The target is the tRNA threonylcarbamoyladenosine biosynthesis protein TsaE, from Bacteria candidate phyla.

Target sequence: MKTYITKNSEETEKLGRSLARSIKPPAIIALESDLGGGKTTLVKGLAKGLGIKENVVSPTFVLERIYRIPKRPYSLYHYDLYRIKPDDILVDEILENAKDNVVAIEWAEKIAKKLPKIAIRVRIYSLREQDKRKIAIKGPTG

Starting nanobody, numbered sequentially along the chain: EVQLVESGGGLVQAGGSLRLSCVASGISIKNDEMAWYRQPPGNERDWVATIFGDLTFYADSVKGRFTVSRDNAKNTLYLQMNSLEPEDTATYYCWDFDNEIWGQGTLVTVSS

Computed backbone of the complex, before any changes:
């Protein structure tokens, strides 16, 4: 497990770009934090690091957005579970997509017990200083 | 006593096939997340494949060539290895994520 301190959203985004260098399918990035904790900022960084040119926005109201990764035969699937109660059918679909794609899941604590151990778990804690975050990243071997 | 015991390793020519077995005793693996890892000579242990419920996941280097499966009646995890390459030479280990136990390993040597 590695822990990072970021001072602002730009540094949180940079951390996401750094993560992208080691991400290949099968890939599940499970993001947990309080509301407004920086999950989408991290995913923006991840997408930029994968070479995605589109603006990444939270899929809170549509559940899922799919972004093509340039020069790769796979995509980034961006899920936000905030507004739904996930059932086993949805979880199985998410995990099936992860076989051949990069999957990033916001509010992943709602399905934490249903994720395989190969998932990368990212937890973002707000610190006392405004905009500072502690970001804990735990890999597949836990 | 709880243990995982791998078997089925050996010497095989490049392009060949081999099926590894991992027999569990003292525990049931029916609903466990199970994995195969491998350790090439002089290197770290690398993840190969995972079975989680009905879902299977594979490292990029083995996709399309290896298949992980489970027989619950025999309490056994399998790794079917096809189109073997010299780079697949390693000691293969079975891992149970739920019980946090390794097997003892089975050596696979792929000759050119």
């Amino acid at each position: 497990m590695k822990t990072y301190i970021t001072k602002n959203s730009e540094e949180t985004e940079k951390l996401g770009r750094s993560l992208a260098r080691s991400i290949k399918p099968p890939a599940i990035i499970a993001l947990e934090s309080d509301l407004g904790g920086g999950k989408t900022t991290l995913v923006k960084g991840l997408a930029k690091g994968l070479g995605i040119k589109e603006n990444v926005v939270s899929p809170t109201f549509v559940l899922e957005r799919i972004y093509r990764i340039p020069k790769r035969p796979y995509s980034l699937y961006h899920y936000d579970l905030y507004r739904i109660k996930p059932d086993d059918i949805l979880v199985d679909e998410i995990l099936e997509n992860a076989k051949d794609n990069v999957v990033a899941i916001e509010w992943a604590e709602k399905i934490a017990k249903k994720l395989p151990k190969i998932a990368i778990r990212v937890r973002i804690y707000s610190l006392r200083e405004q905009d500072k975050r502690k970001i804990a990243i735990k890999g597949p071997t836990g | 006593e709880v243990q995982l015991v791998e078997s089925g390793g050996g010497l095989v020519q490049a392009g060949g096939s081999l099926r590894l077995s991992c027999v569990a005793s003292g525990i049931s693996i029916k609903n466990d997340e199970m994995a195969w890892y491998r350790q090439p000579p002089g290197n770290e242990r690398d993840w190969v494949a995972t079975i989680f419920g009905d879902l299977t996941f594979y490292a990029d280097s083995v996709k399309g060539r290896f298949t992980v499966s489970r027989d619950n009646a025999k309490n056994t995890l399998y790794l079917q290895m096809n189109s073997l390459e010299p780079e697949d030479t390693a000691t293969y280990y079975c891992w149970d994520f739920d019980n946090e136990i390794w097997g003892q390993g089975t050596l696979v040597t792929v000759s050119s």

Every structure and binding outcome here comes from computation, not from experiment.

## Design 1: Leu55→Tyr

We begin in the binder's CDR2 with Leu55→Tyr. We can't say what the leucine touches, because the starting nanobody has no reliable placement on the target.

Bearing this mutation, the binder is predicted to bind more strongly, and it becomes our working design. Tyr55 lies against the target's Asp92, Leu95, Glu96 and Lys99, and hydrogen-bonds to Asp92, including its backbone. A flat ring with a polar group probably suits this partly greasy, partly charged helix face.

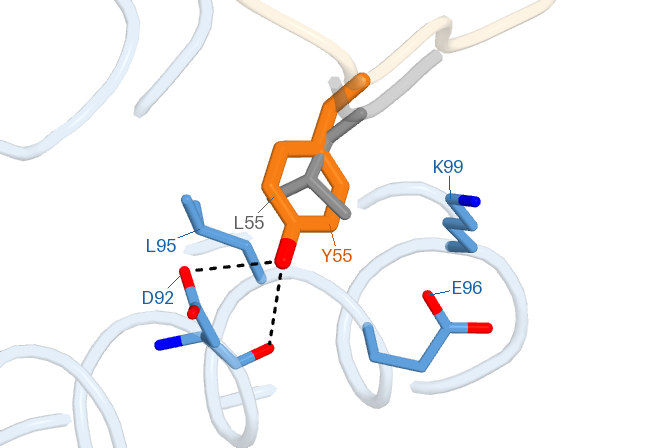
Leu55→Tyr beside target Asp92, Leu95, Glu96 and Lys99, with the old side chain in gray, the new one in orange and target residues in blue. These views use one predicted model apiece and draw its polar contacts as dashes; the description keeps to bonds found in a majority of the models.

## Design 2: Tyr55→His

Now we swap that tyrosine, with its hydrogen bonds to target Asp92, for a smaller ring: Tyr55→His.

After this mutation, the predicted affinity is higher, so we keep it. His55 gives up the target's Lys99 and the backbone bond, but rests on Asp92, Leu95 and Glu96 and hydrogen-bonds to both acids. Its ring nitrogens may be better placed for this acidic pair than a single hydroxyl.

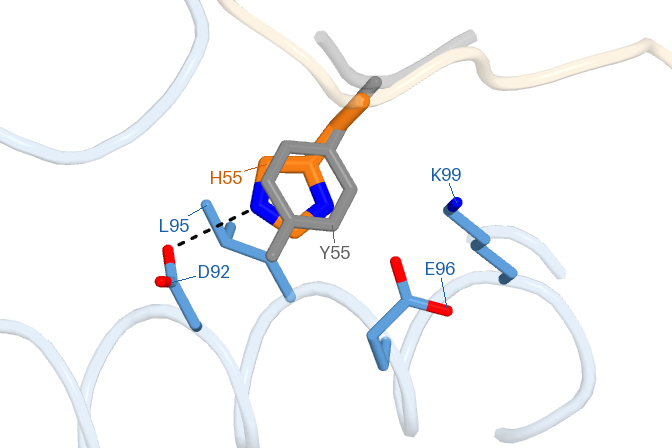
Tyr55→His beside target Asp92, Leu95, Glu96 and Lys99.

## Design 3: Phe52→Asp

Next comes Phe52→Asp, also in CDR2. The phenylalanine nestles between the target's Leu95 and the loop formed by Lys114, Leu115 and Pro116.

For this variant, the modelled interface binds far worse, and we stay with His55 alone. The binder no longer finds a convincing position. Aspartate probably fails to cover the leucines and proline, and burying its charge among them would be costly.

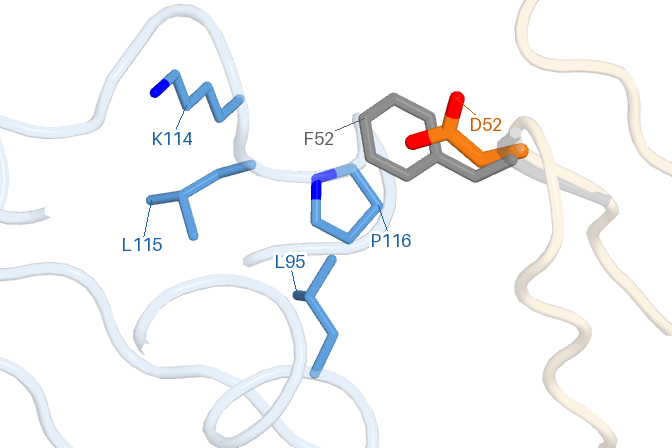
Phe52→Asp with target Leu95, Lys114, Leu115 and Pro116.

## Design 4: Glu33→Asp, His55→Phe, Phe57→Tyr

Here we combine Glu33→Asp, His55→Phe and Phe57→Tyr. Glu33, in CDR1, touches target Pro116 and Lys117 and hydrogen-bonds to the Lys117 backbone. His55 bonds to the acidic pair, while Phe57 sits among the target's Pro26, Leu95, Lys99, Pro116 and Ile118.

Together, these mutations are a large setback for predicted binding, and none is kept. No dependable complex emerges. A hydroxyl may be unwelcome in the greasy surroundings of position 57, but we can't separate that from the other changes.

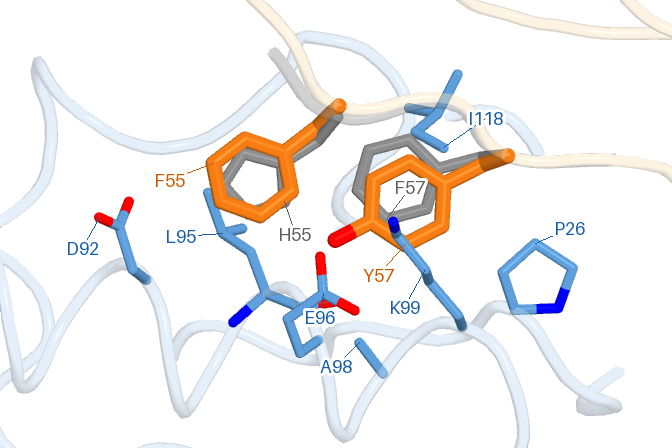
Phe57→Tyr and His55→Phe laid onto the earlier design's pose, with target Pro26, Asp92, Leu95, Glu96, Ala98, Lys99 and Ile118.

## Design 5: Phe57→Pro

Let's change position 57 by itself, with Phe57→Pro. Recall that this ring spans the target's helix at Leu95 and its loops at Pro26, Pro116 and Ile118.

With proline here, the binder is expected to bind much less strongly, so Phe57 stays. The model can't settle on a placement. Proline likely leaves much of this hydrophobic patch uncovered, and it may also distort the binder's backbone.

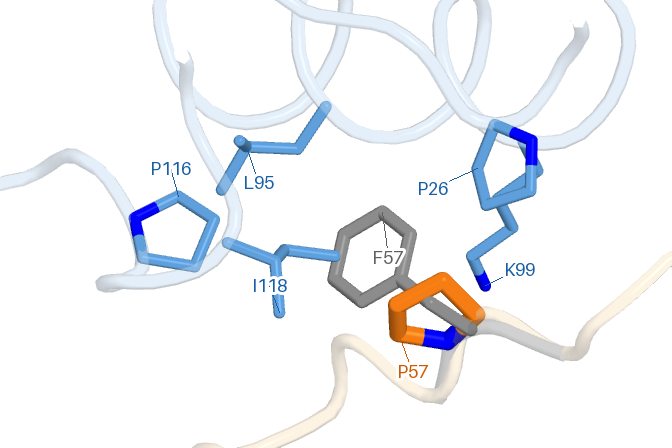
Phe57→Pro laid onto the earlier design's pose, with target Pro26, Leu95, Lys99, Pro116 and Ile118.

## Design 6: Glu33→Asp, Gly53→Lys, His55→Phe

This design brings together Glu33→Asp, Gly53→Lys and His55→Phe. Glu33 holds the backbone of target Lys117, His55 bonds to Asp92 and Glu96, and Gly53 has no lasting contact with the target.

After these mutations, the computed affinity is higher, and all three enter the working design. Asp33 preserves the glutamate's contacts, and Lys53 makes a salt bridge to target Asp92. Phe55 loses the hydrogen bonds but covers the target's Asp92, Leu95, Glu96 and Lys99, while Phe57 now also reaches Ala98.

The salt bridge is a plausible contributor, though it isn't isolated here. Notice that two of these mutations also appeared in design 4. The gap between the designs therefore comes from adding Lys53, retaining Phe57, or both.

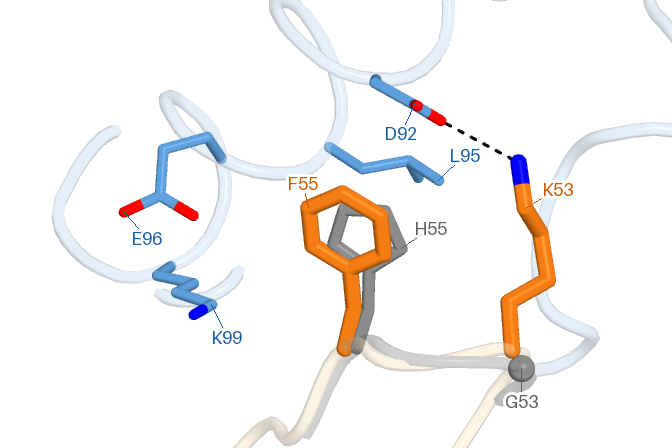
His55→Phe and Gly53→Lys with target Asp92, Leu95, Glu96 and Lys99.

## Design 7: Lys53→Arg

With Lys53→Arg, we exchange the residue paired with target Asp92 for another positive one.

For the arginine variant, the interface is predicted to bind better, and we carry it forward. The salt bridge remains, while the binder's Phe55 loses touch with target Lys99. The contacts alone don't explain the gain, although arginine's flat guanidinium group may grip a carboxylate better than lysine's amine does.

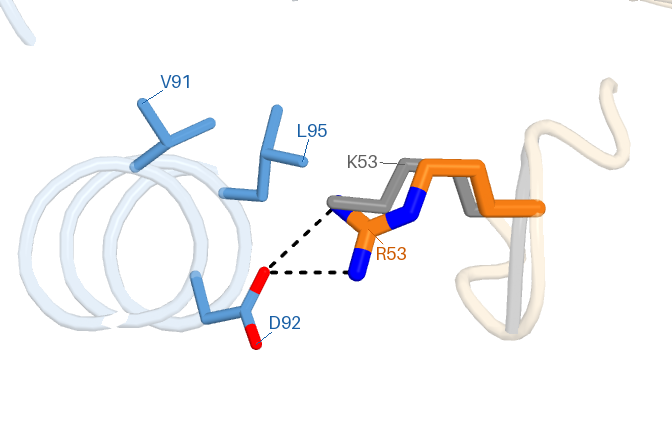
Lys53→Arg beside target Val91, Asp92 and Leu95.

## Design 8: Phe55→Gln

We return to the ring lying across target Asp92, Leu95 and Glu96, and try Phe55→Gln.

Introduced into this binder, glutamine is a major setback for modelled binding, and we leave it behind. Gln55 touches the target's Leu95 and Lys99 and hydrogen-bonds to the lysine, but loses Asp92 and Glu96. The binder's Arg53 also gains a salt bridge to target Asp88. These new polar contacts apparently can't replace a ring resting on the helix.

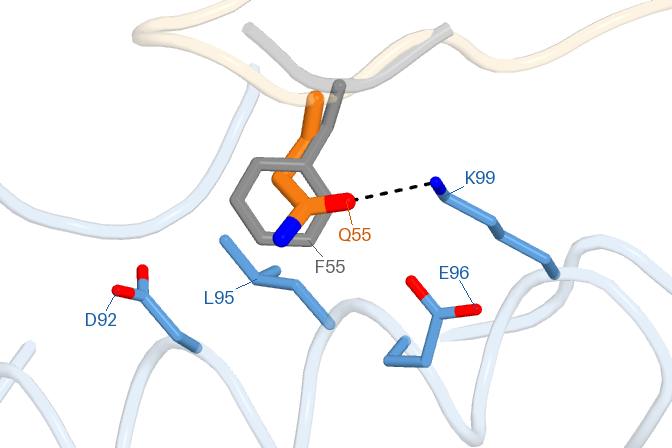
Phe55→Gln with target Asp92, Leu95, Glu96 and Lys99.

## Design 9: Phe97→Tyr

Over in CDR3, the binder's Phe97 leans against target Lys117. The mutation is Phe97→Tyr.

Bearing this substitution, the binder has about the same predicted binding strength, so the working design keeps phenylalanine. Tyr97 makes the same contact, and its hydroxyl finds no partner on the target. Either ring seems able to lie along the lysine.

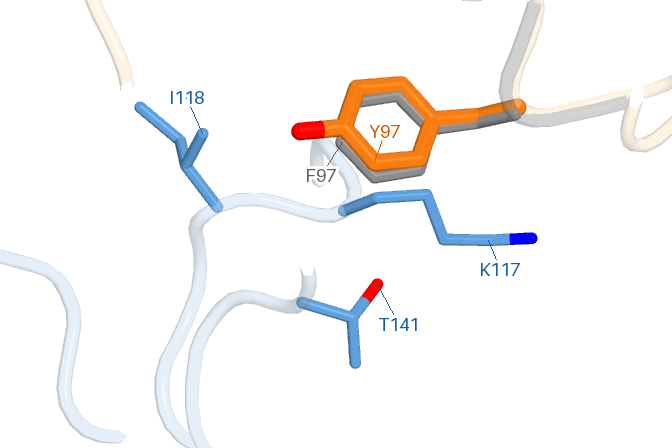
Phe97→Tyr with target Lys117, Ile118 and Thr141.

## Design 10: Phe57→Ile

Now consider Phe57→Ile. In the working design, this phenylalanine contacts the target's Pro26, Leu95, Ala98, Lys99, Pro116 and Ile118.

After the swap, the expected affinity is far lower, and Phe57 remains. The binder loses its well-defined position. Isoleucine is hydrophobic too, so greasiness seems insufficient. Like proline, it probably lacks the reach and flat face to span this patch.

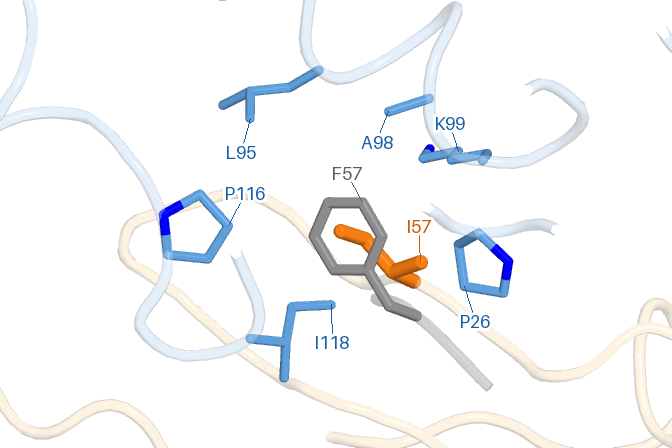
Phe57→Ile among target Pro26, Leu95, Ala98, Lys99, Pro116 and Ile118.

## Design 11: Phe55→Leu

Phe55→Leu restores the starting residue in place of the ring that covers target Asp92, Leu95 and Glu96.

For this variant, the computed interface binds much worse, so we retain Phe55. Leu55 touches only the target's Leu95 and Lys99, losing both acids just as glutamine did. Tyrosine, histidine and phenylalanine all reach Asp92, which suggests that ring shape matters more here than polarity.

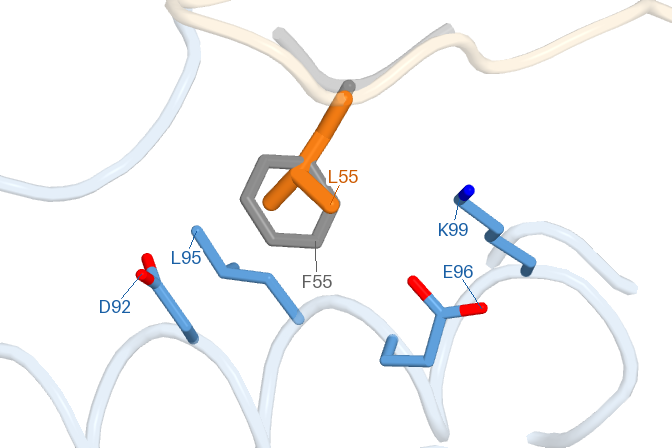
Phe55→Leu beside target Asp92, Leu95, Glu96 and Lys99.

## Design 12: Arg53→Tyr, Phe55→His, Phe57→Trp

These mutations all fall in CDR2: Arg53→Tyr, Phe55→His and Phe57→Trp. They replace the salt bridge to target Asp92, the ring on the helix, and the ring between Pro26, Leu95 and Ile118.

As a set, they are a severe setback for predicted binding, and the working design stands. There is no trustworthy complex to inspect. Histidine served well earlier, so suspicion falls on the lost charge or the bulky tryptophan, but this design can't tell them apart.

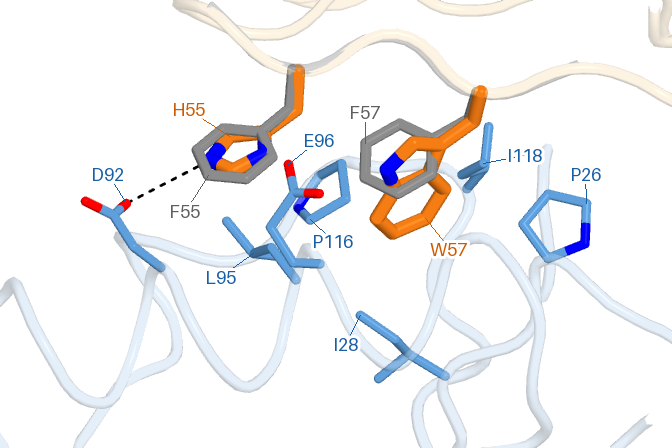
Phe57→Trp and Phe55→His with target Pro26, Ile28, Asp92, Leu95, Glu96, Pro116 and Ile118.

## Design 13: Phe55→Leu, Tyr58→Glu, Phe97→Tyr

Next we have Phe55→Leu, Tyr58→Glu and Phe97→Tyr. Phe55 covers the target's helix, Tyr58 in CDR2 only grazes target Pro26, and Phe97 rests on target Lys117.

Bearing these substitutions, the binder is predicted to bind less strongly, and we adopt none of them. Leu55 touches the target's Leu95, Glu96 and Lys99 but misses Asp92, while Glu58 and Tyr97 keep their predecessors' contacts. Leucine is the likely cause, given design 11. The loss is milder this time, perhaps because contact with Glu96 survives.

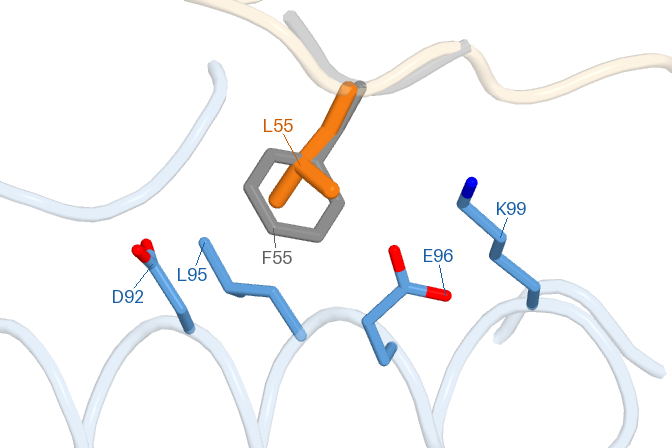
Phe55→Leu with target Asp92, Leu95, Glu96 and Lys99.

## Design 14: Asp33→Gln, Phe52→Leu, Phe55→Ile

Now take Asp33→Gln, Phe52→Leu and Phe55→Ile. Asp33 hydrogen-bonds to the backbone of target Lys117, Phe52 fits between Leu95 and the Lys114–Pro116 loop, and Phe55 lies on the helix.

After these mutations, the modelled affinity is much lower, so we set them aside. The binder's placement becomes uncertain. Removing both rings probably weakens the packing around target Leu95, though the change at position 33 could also contribute.

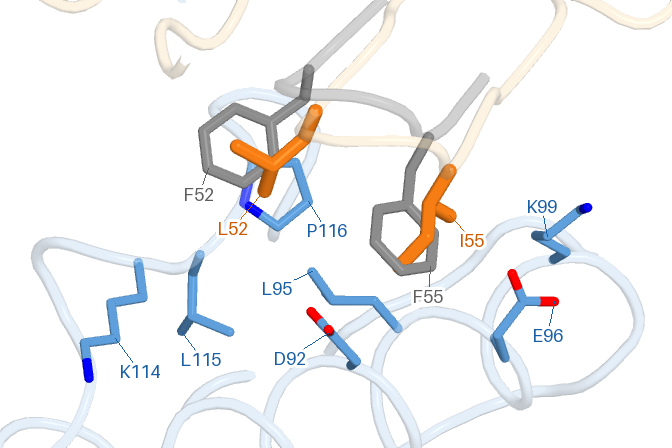
Phe55→Ile and Phe52→Leu with target Asp92, Leu95, Glu96, Lys99, Lys114, Leu115 and Pro116.

## Design 15: Tyr58→Arg

Tyr58→Arg puts a positive charge where the binder's tyrosine just brushes target Pro26.

For this variant, the predicted interface binds about as well as before, and we keep Tyr58. Arginine likewise only skims the proline. This position probably lies too far toward the rim for its side chain to matter much.

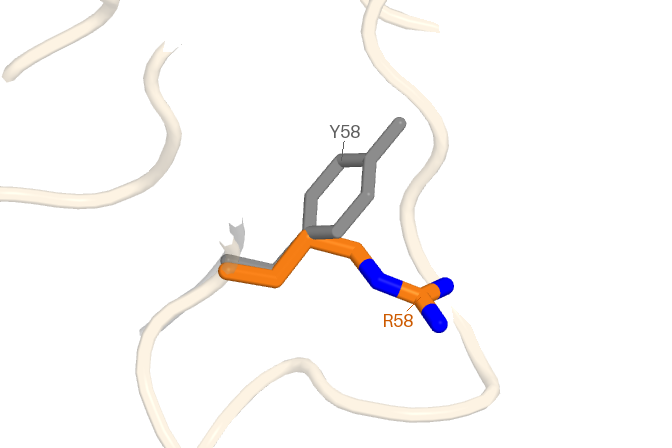
Tyr58→Arg, with no target residue close enough to be drawn.

## Design 16: Arg53→Tyr

Here Arg53→Tyr appears alone, replacing the binder's salt-bridge partner for target Asp92.

Introduced by itself, tyrosine is a large setback for computed binding, so Arg53 stays. Tyr53 makes no stable contact with the target, which points to the lost charge pair as the reason. This mutation could also account for design 12, leaving the effect of Trp57 unknown.

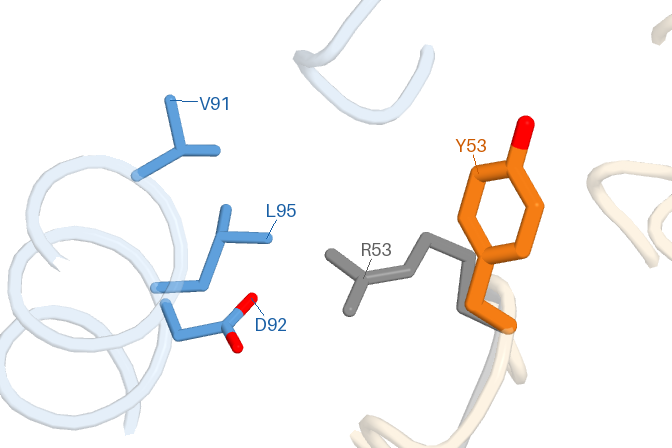
Arg53→Tyr beside target Val91, Asp92 and Leu95.

## What this target wants

The best overall is design 7, which differs from the start by Glu33→Asp, Gly53→Arg and Leu55→Phe. It is predicted to bind far better than the starting nanobody, with a confidently modelled interface.

Final sequence: EVQLVESGGGLVQAGGSLRLSCVASGISIKNDDMAWYRQPPGNERDWVATIFRDFTFYADSVKGRFTVSRDNAKNTLYLQMNSLEPEDTATYYCWDFDNEIWGQGTLVTVSS

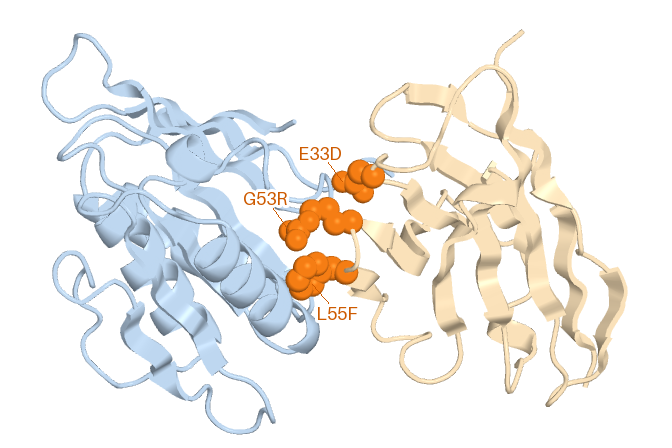
The whole final complex, with the target in pale blue, the binder in pale orange and the side chains that differ from the start as orange spheres.

The predictions favor a CDR2 that surrounds the target's Leu95 with rings. Binder positions 52 and 57 do best with phenylalanine, bridging from that helix to the hydrophobic loop residues nearby. Position 55 wants a ring that reaches target Asp92 and Glu96. Position 53 wants a positive charge for Asp92, with arginine preferred over lysine.

Around this core, either aspartate or glutamate at binder position 33 bonds to the backbone of target Lys117, and either phenylalanine or tyrosine at 97 rests against that lysine. Position 58 appears tolerant. In the framework, Trp47 contacts target Pro26 and Ile118, while Lys63 pairs with target Asp100 and bonds to the Lys99 backbone, though neither binder residue is varied here.

The predictions argue against aspartate at 52, tyrosine at 53, leucine or glutamine at 55, and proline or isoleucine at 57. Above all, they favor keeping the aromatic cluster intact, with a salt bridge to the target's Asp92 beside it.